Side-chain variants of a minibinder against a DtxR family repressor

A phenylalanine, sharing a helix with histidines, methionines and charged side chains, marks the binding site on this DtxR family iron (metal) dependent repressor from Bacillota. All structures and binding effects here are computed, with no experimental measurements behind them.

Target sequence: MLLGESLEDYLETIMVLSEKGDKVRSIDVAKMMGVSKPSVNKAVNNLKDRGLITQEVYGGITLTESGRKMGAMIFHRHTTITRFLIEVLGVSDDVAEKDACRIEHIISAETFTNIEKMIEEKSSES

Starting binder, 63 residues: MNYLELYQLRLELRRRLAAGEAGSDPELRRRLDEARRASAAAFRRYYGSDGGAFVREVEREVQ

Backbone model:
Amino acid sequence: MLLGESLEDYLETIMVLSEKGDKVRSIDVAKMMGVSKPSVNKAVNNLKDRGLITQEVYGGITLTESGRKMGAMIFHRHTTITRFLIEVLGVSDDVAEKDACRIEHIISAETFTNIEKMIEEKSSES
Amino acid sequence: MNYLELYQLRLELRRRLAAGEAGSDPELRRRLDEARRASAAAFRRYYGSDGGAFVREVEREVQ
Repeated sequence: MLLGESLEDYLETIMVLSEKGDKVRSIDVAKMMGVSKPSVNKAVNNLKDRGLITQEVYGGITLTESGRKMGAMIFHRHTTITRFLIEVLGVSDDVAEKDACRIEHIISAETFTNIEKMIEEKSSES
Repeated sequence: MNYLELYQLRLELRRRLAAGEAGSDPELRRRLDEARRASAAAFRRYYGSDGGAFVREVEREVQ
């Protein structure tokens, strides 16, 4: 498991907000996730302790290189597993999105690699 | 990478399903499929071709 489920959601949100090019603030994260600012502050401190983000004296949140890699990987795992459930197993979009969120936290790198291979084989048949 | 676009499309799917609309709108599904595939292709281009090795590398950095 890369991170706890909650922390992965926070990192993903920070990454999405960072794409806009503006500094990310705790209030922006709280608004996007629908959670309290104290909850965001706890998660931000944990991510800082793990070296995934830095925070300026005035509150601006910035992804470290490790944080960008981790966020990208979390997004990629979710997207890939969702595609597998839909394209290979025929699961509906709603069910696939929910199930992918659960599956992505518990599978090994070997399992994920084989999921990617199956999607690639399916895509090349068309 | 366009994480924001894919994230917004995922939120739209959730909103439609919560409102009692089927998540089967062909246009929304097509946009999600395109965004997911584009995201996967961008990831491989940006971070390399072996997602498993990248996962192991990231796990070592975080513990």

That phenylalanine, target F75, meets Y3 and L6 of the binder's first helix. Nearby, binder R10 and R36 both form salt bridges with target E97, while the third helix lies along target K69, M70 and M73. Each candidate is compared with the baseline, the best design so far. Residues belong to the binder unless marked as the target's.

1. Y46→E, in helix 2, is expected to hurt binding severely, and the candidate cannot be placed reliably on the target. Y46 has no persistent target contact, so the contacts do not explain the loss.

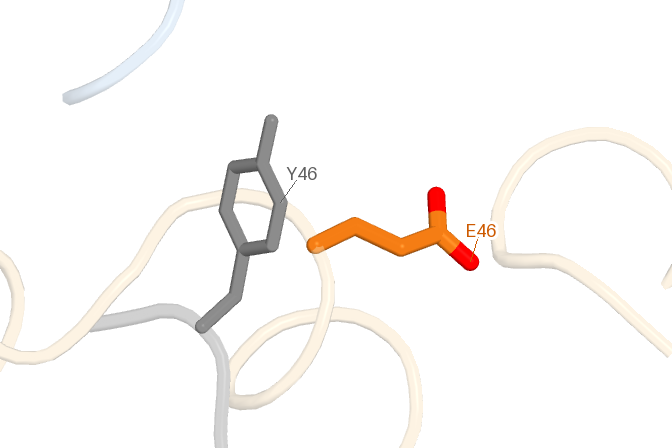
Y46→E is overlaid on the baseline pose, with the old side chain gray and the new one orange; target residues, blue in close-ups, are too distant to appear. Throughout, dashed lines are the polar contacts of just the one model drawn; the text follows the consensus of the predictions, so the two can differ.

2. With F54→I in helix 3, predicted affinity is essentially unchanged. The ring rests against target K69 and M73, whereas isoleucine reaches only the methionine, suggesting that the lysine contact is dispensable. The baseline keeps F54.

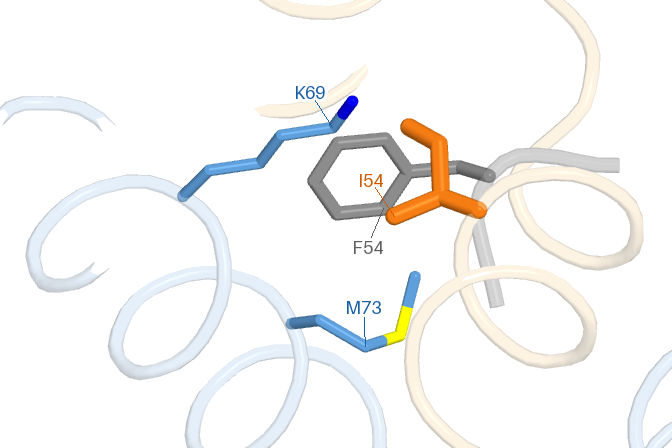
F54→I is shown with target K69 and M73.

3. L4→V/D50→E is expected to neither help nor hurt. In helix 1, valine touches target E19 but gives up leucine's packing against target V16 and K20, and positions 3 and 4 lose their backbone hydrogen bonds to that glutamate. Loop residue 50 stops grazing target T113, while R44 gains contact with target E120, perhaps compensating. Neither mutation is kept.

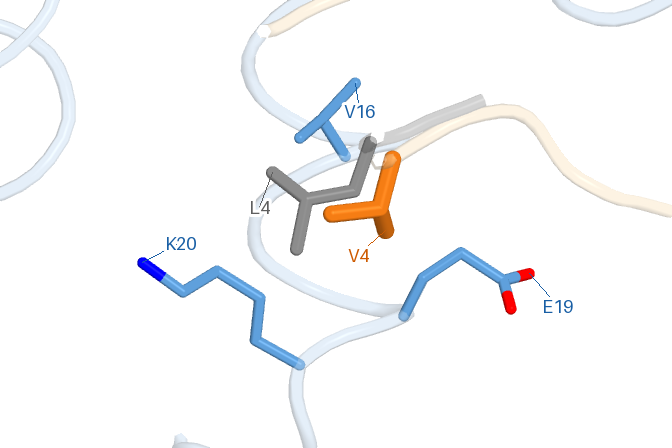
L4→V is shown with target V16, E19 and K20.

4. V55→Q, in helix 3, is predicted to stabilize the complex. Glutamine preserves valine's packing against target M73 and A109 and adds a hydrogen bond to target R77. Its longer chain and polar tip probably suit a nonpolar patch bordered by arginine. This candidate becomes the baseline.

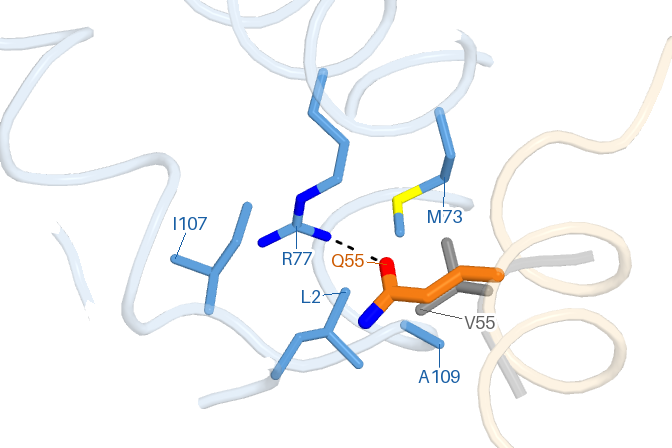
V55→Q appears among target residues including M73, R77 and A109.

5. G52→L, also in helix 3, leaves predicted affinity about level. Glycine skims target A109, F112, T113 and E116, while leucine settles against the alanine. E57 and E61 gain polar contacts with target K69 and S66, but G51 loses its backbone hydrogen bond to target E116. These changes may cancel, and G52 stays.

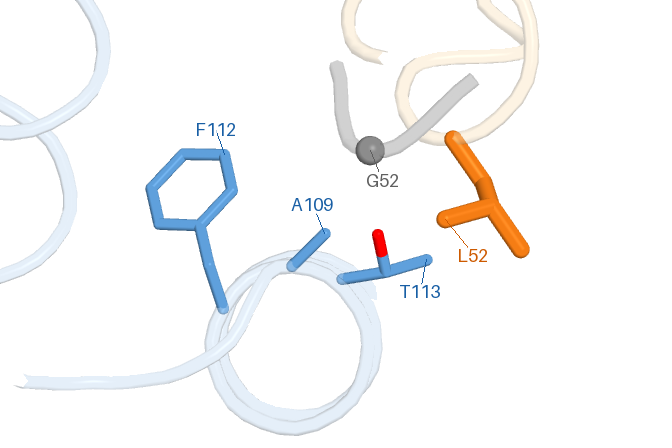
G52→L is shown with target A109, F112 and T113.

6. L11→Y, in helix 1, has little predicted effect and is not retained. Neither side chain holds a steady target contact. Elsewhere, L6 and Y7 lose their packing against target F75, while E57 gains a salt bridge to target K69.

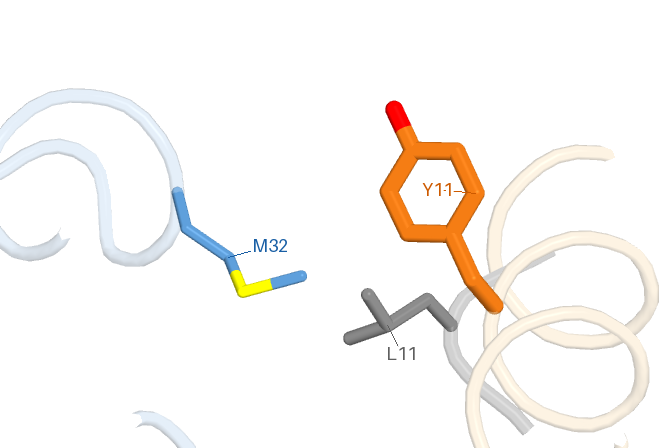
L11→Y is shown near target M32.

7. Y7→Q/R37→Y/F43→W is expected to reduce affinity. Q7 keeps target V16 but loses the ring's contacts with target M32 and F75. In helix 2, Y37 escapes the like charge of target R83 but forfeits the salt bridge to target E87; R10 also loses its bridge to target E97. Together these losses seem to outweigh a new hydrogen bond from W43 to target H76, and the baseline stands.

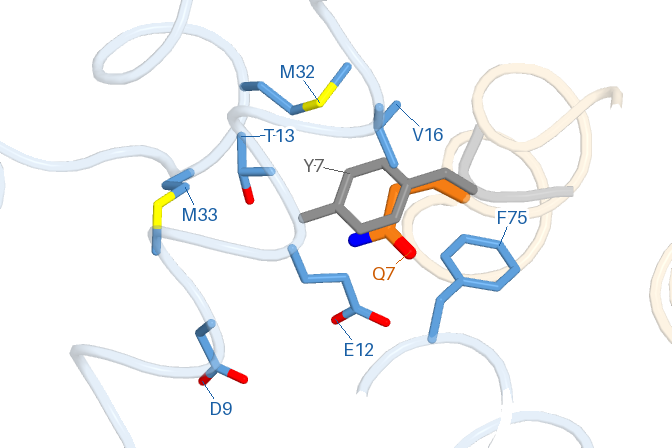
Y7→Q appears among target residues including T13, V16, M32 and F75.

8. With L17→F/D50→N/V58→G, predicted affinity decreases. F17 meets target D94 as leucine does, but N50 loses a hydrogen bond to target T113, and G58 gives up packing against target K69 and M70. Glycine may also loosen helix 3, although no single mutation can be blamed. All three are dropped.

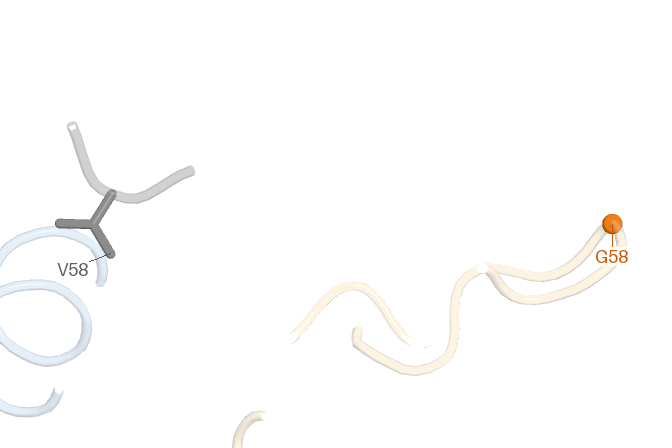
V58→G is shown with the old binder overlaid on the new pose and no target residue close enough to draw.

9. R10→V/R36→E is predicted to destabilize the complex greatly, leaving no dependable binding geometry. In the baseline, R10 pairs with target E12 and E97 and hydrogen-bonds to target H78, while R36 pairs with target D93 and E97. Valine cannot make these bonds, and glutamate is probably repelled by the acidic cluster. Both arginines stay.

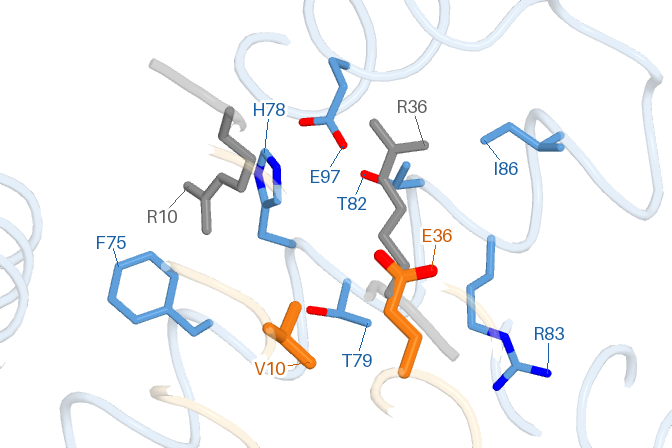
R10→V and R36→E appear among target residues including H78, T79, T82, R83 and E97.

10. A22→N, in the loop after helix 1, is expected to make little difference. Alanine only brushes target D94 and asparagine finds no lasting partner, so little appears to be at stake. The baseline is unchanged.

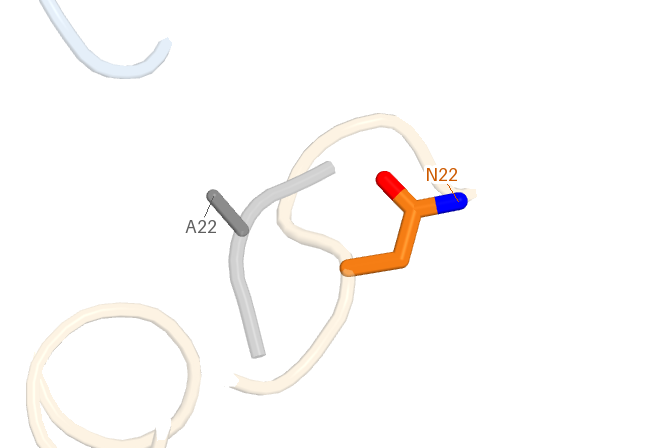
A22→N is shown with the old binder overlaid on the new pose and no target residue within drawing range.

11. L11→Q/L17→A/A40→P is expected to hurt, and the candidate's placement on the target is uncertain. In the baseline, L11 has no steady partner, L17 rests on target D94, and A40 grazes target H76 and R83. Shortening L17 may cost packing and proline may distort helix 2, but their effects cannot be separated. None is kept.

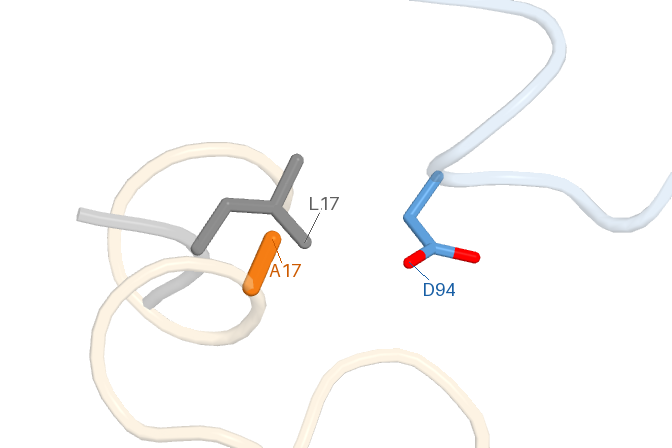
L17→A is shown with target D94.

12. With G51→S in helix 3, predicted affinity increases. Glycine hydrogen-bonds to target E116 through its backbone; serine keeps that partner and offers a hydroxyl, a good match for a carboxylate. D50 no longer crowds the same acid, and new salt bridges from R29 to target D93 and from E57 to target K69 may contribute. S51 joins Q55 in the baseline.

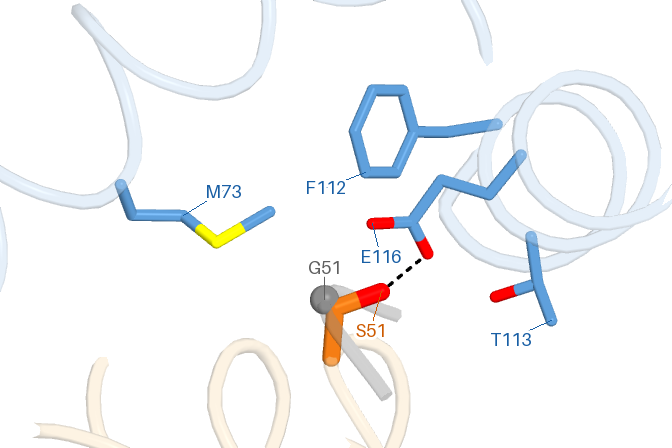
G51→S is shown with target M73, F112, T113 and E116.

13. L4→F/L6→W/F43→S is expected to reduce affinity sharply, and no credible bound arrangement emerges. In the baseline, L4 fits against target V16 and K20, L6 against target F75, and F43 against target A72, M73 and H76. The larger rings may crowd helix 1, while serine probably leaves a gap beneath helix 2. The set is discarded.

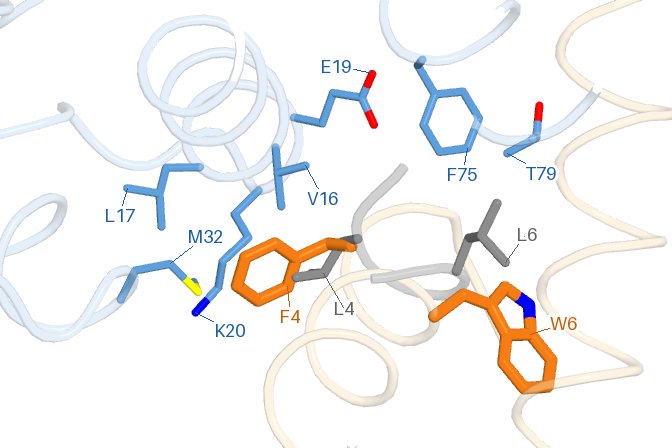
L4→F and L6→W appear among target residues including V16, E19, K20 and F75.

14. N2→V, at the start of helix 1, is predicted to destabilize the complex. Asparagine lightly touches target E19, whereas both V2 and M1 form backbone hydrogen bonds to it. These added contacts do not account for the decline, and the baseline stands.

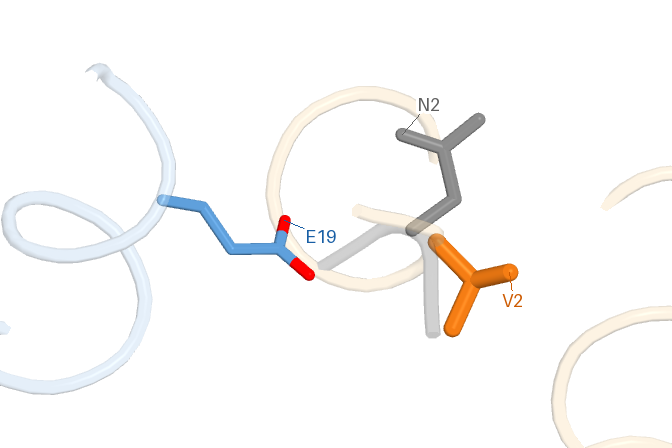
N2→V is shown beside target E19.

15. N2→V/Y46→E is expected to enhance affinity. V2 again bonds to target E19 through its backbone, and position 46 still has no steady partner. M1, L6 and L11 gain packing against target E19, T79 and M32, respectively, while R44 loses a salt bridge to target E120. Each mutation alone is predicted to hurt, although Y46→E was tested on an earlier baseline. Helix 1 may sit better with the pair, but the contacts do not reveal why. Both are carried forward.

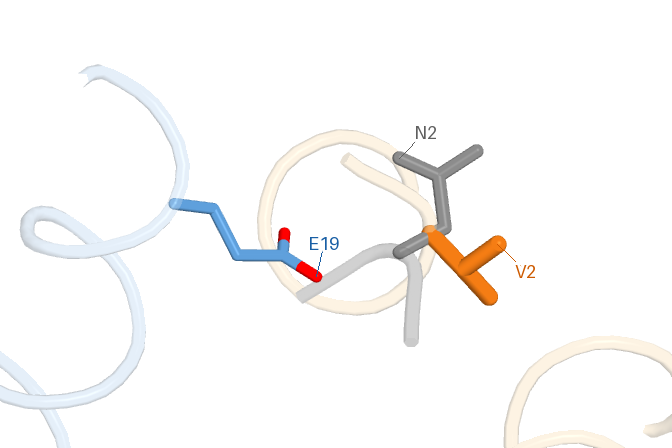
N2→V, one mutation of the pair, is shown with target E19.

16. L13→M/A40→F/A42→K is expected to help. M13 keeps leucine's contacts with target D93 and E97 and adds target D94. In helix 2, F40 lies against target H76, T80 and E116, where alanine scarcely reaches the surface. Position 42 gains a glancing contact with target E19, and R44 regains its bridge to target E120. Fuller packing plausibly explains the gain, but credit belongs to the set, which enters the baseline.

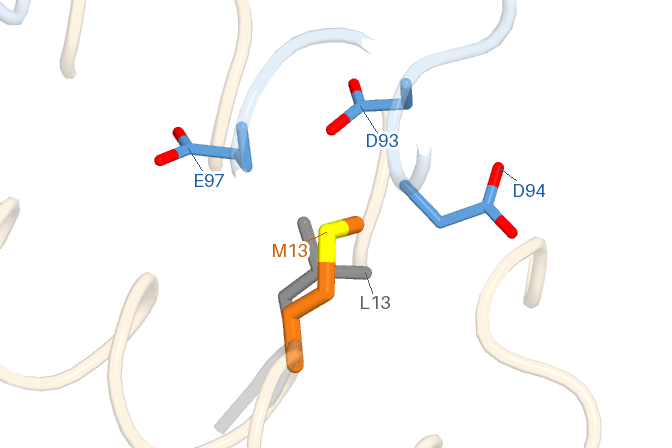
L13→M is shown with target D93, D94 and E97.

The best design is candidate 16, which carries N2→V/L13→M/A40→F/A42→K/Y46→E/G51→S/V55→Q. It is predicted to bind far better than the starting binder, with a confidently modelled interface.

Final sequence: MVYLELYQLRLEMRRRLAAGEAGSDPELRRRLDEARRASFAKFRREYGSDSGAFQREVEREVQ

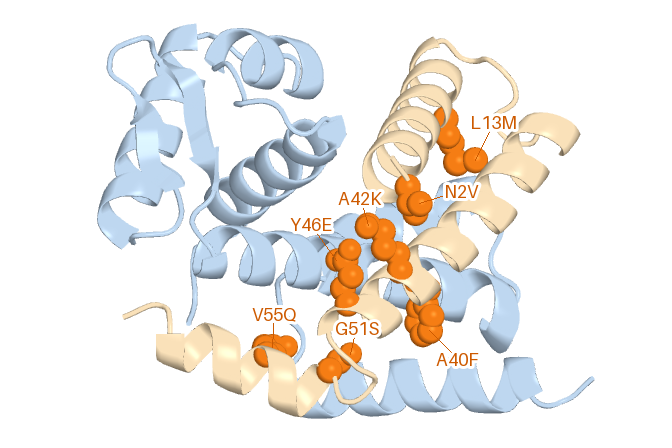
The whole final complex is shown with the target pale blue, the binder pale orange and side chains that differ from the start as orange spheres.

Against this target, the predictions favor arginines at binder positions 10 and 36, facing the acidic cluster of target E12, D93 and E97. They also favor retaining the nonpolar packing: L4, L6 and Y7 around target V16 and F75, F43 over target A72, M73 and H76, and V58 beside target K69 and M70. The evidence for these positions comes largely from grouped mutations, as does that for the larger M13, F40 and K42. The clearest individual preferences are for hydrogen-bonding side chains in helix 3: serine at 51 for target E116 and glutamine at 55 for target R77.

The predictions disfavor combinations that remove the paired arginines, put bulky rings at 4 and 6 while shrinking 43, or place proline at 40 or glycine at 58. V2 and E46 are favored only together, so neither should be adopted on the strength of its contacts alone.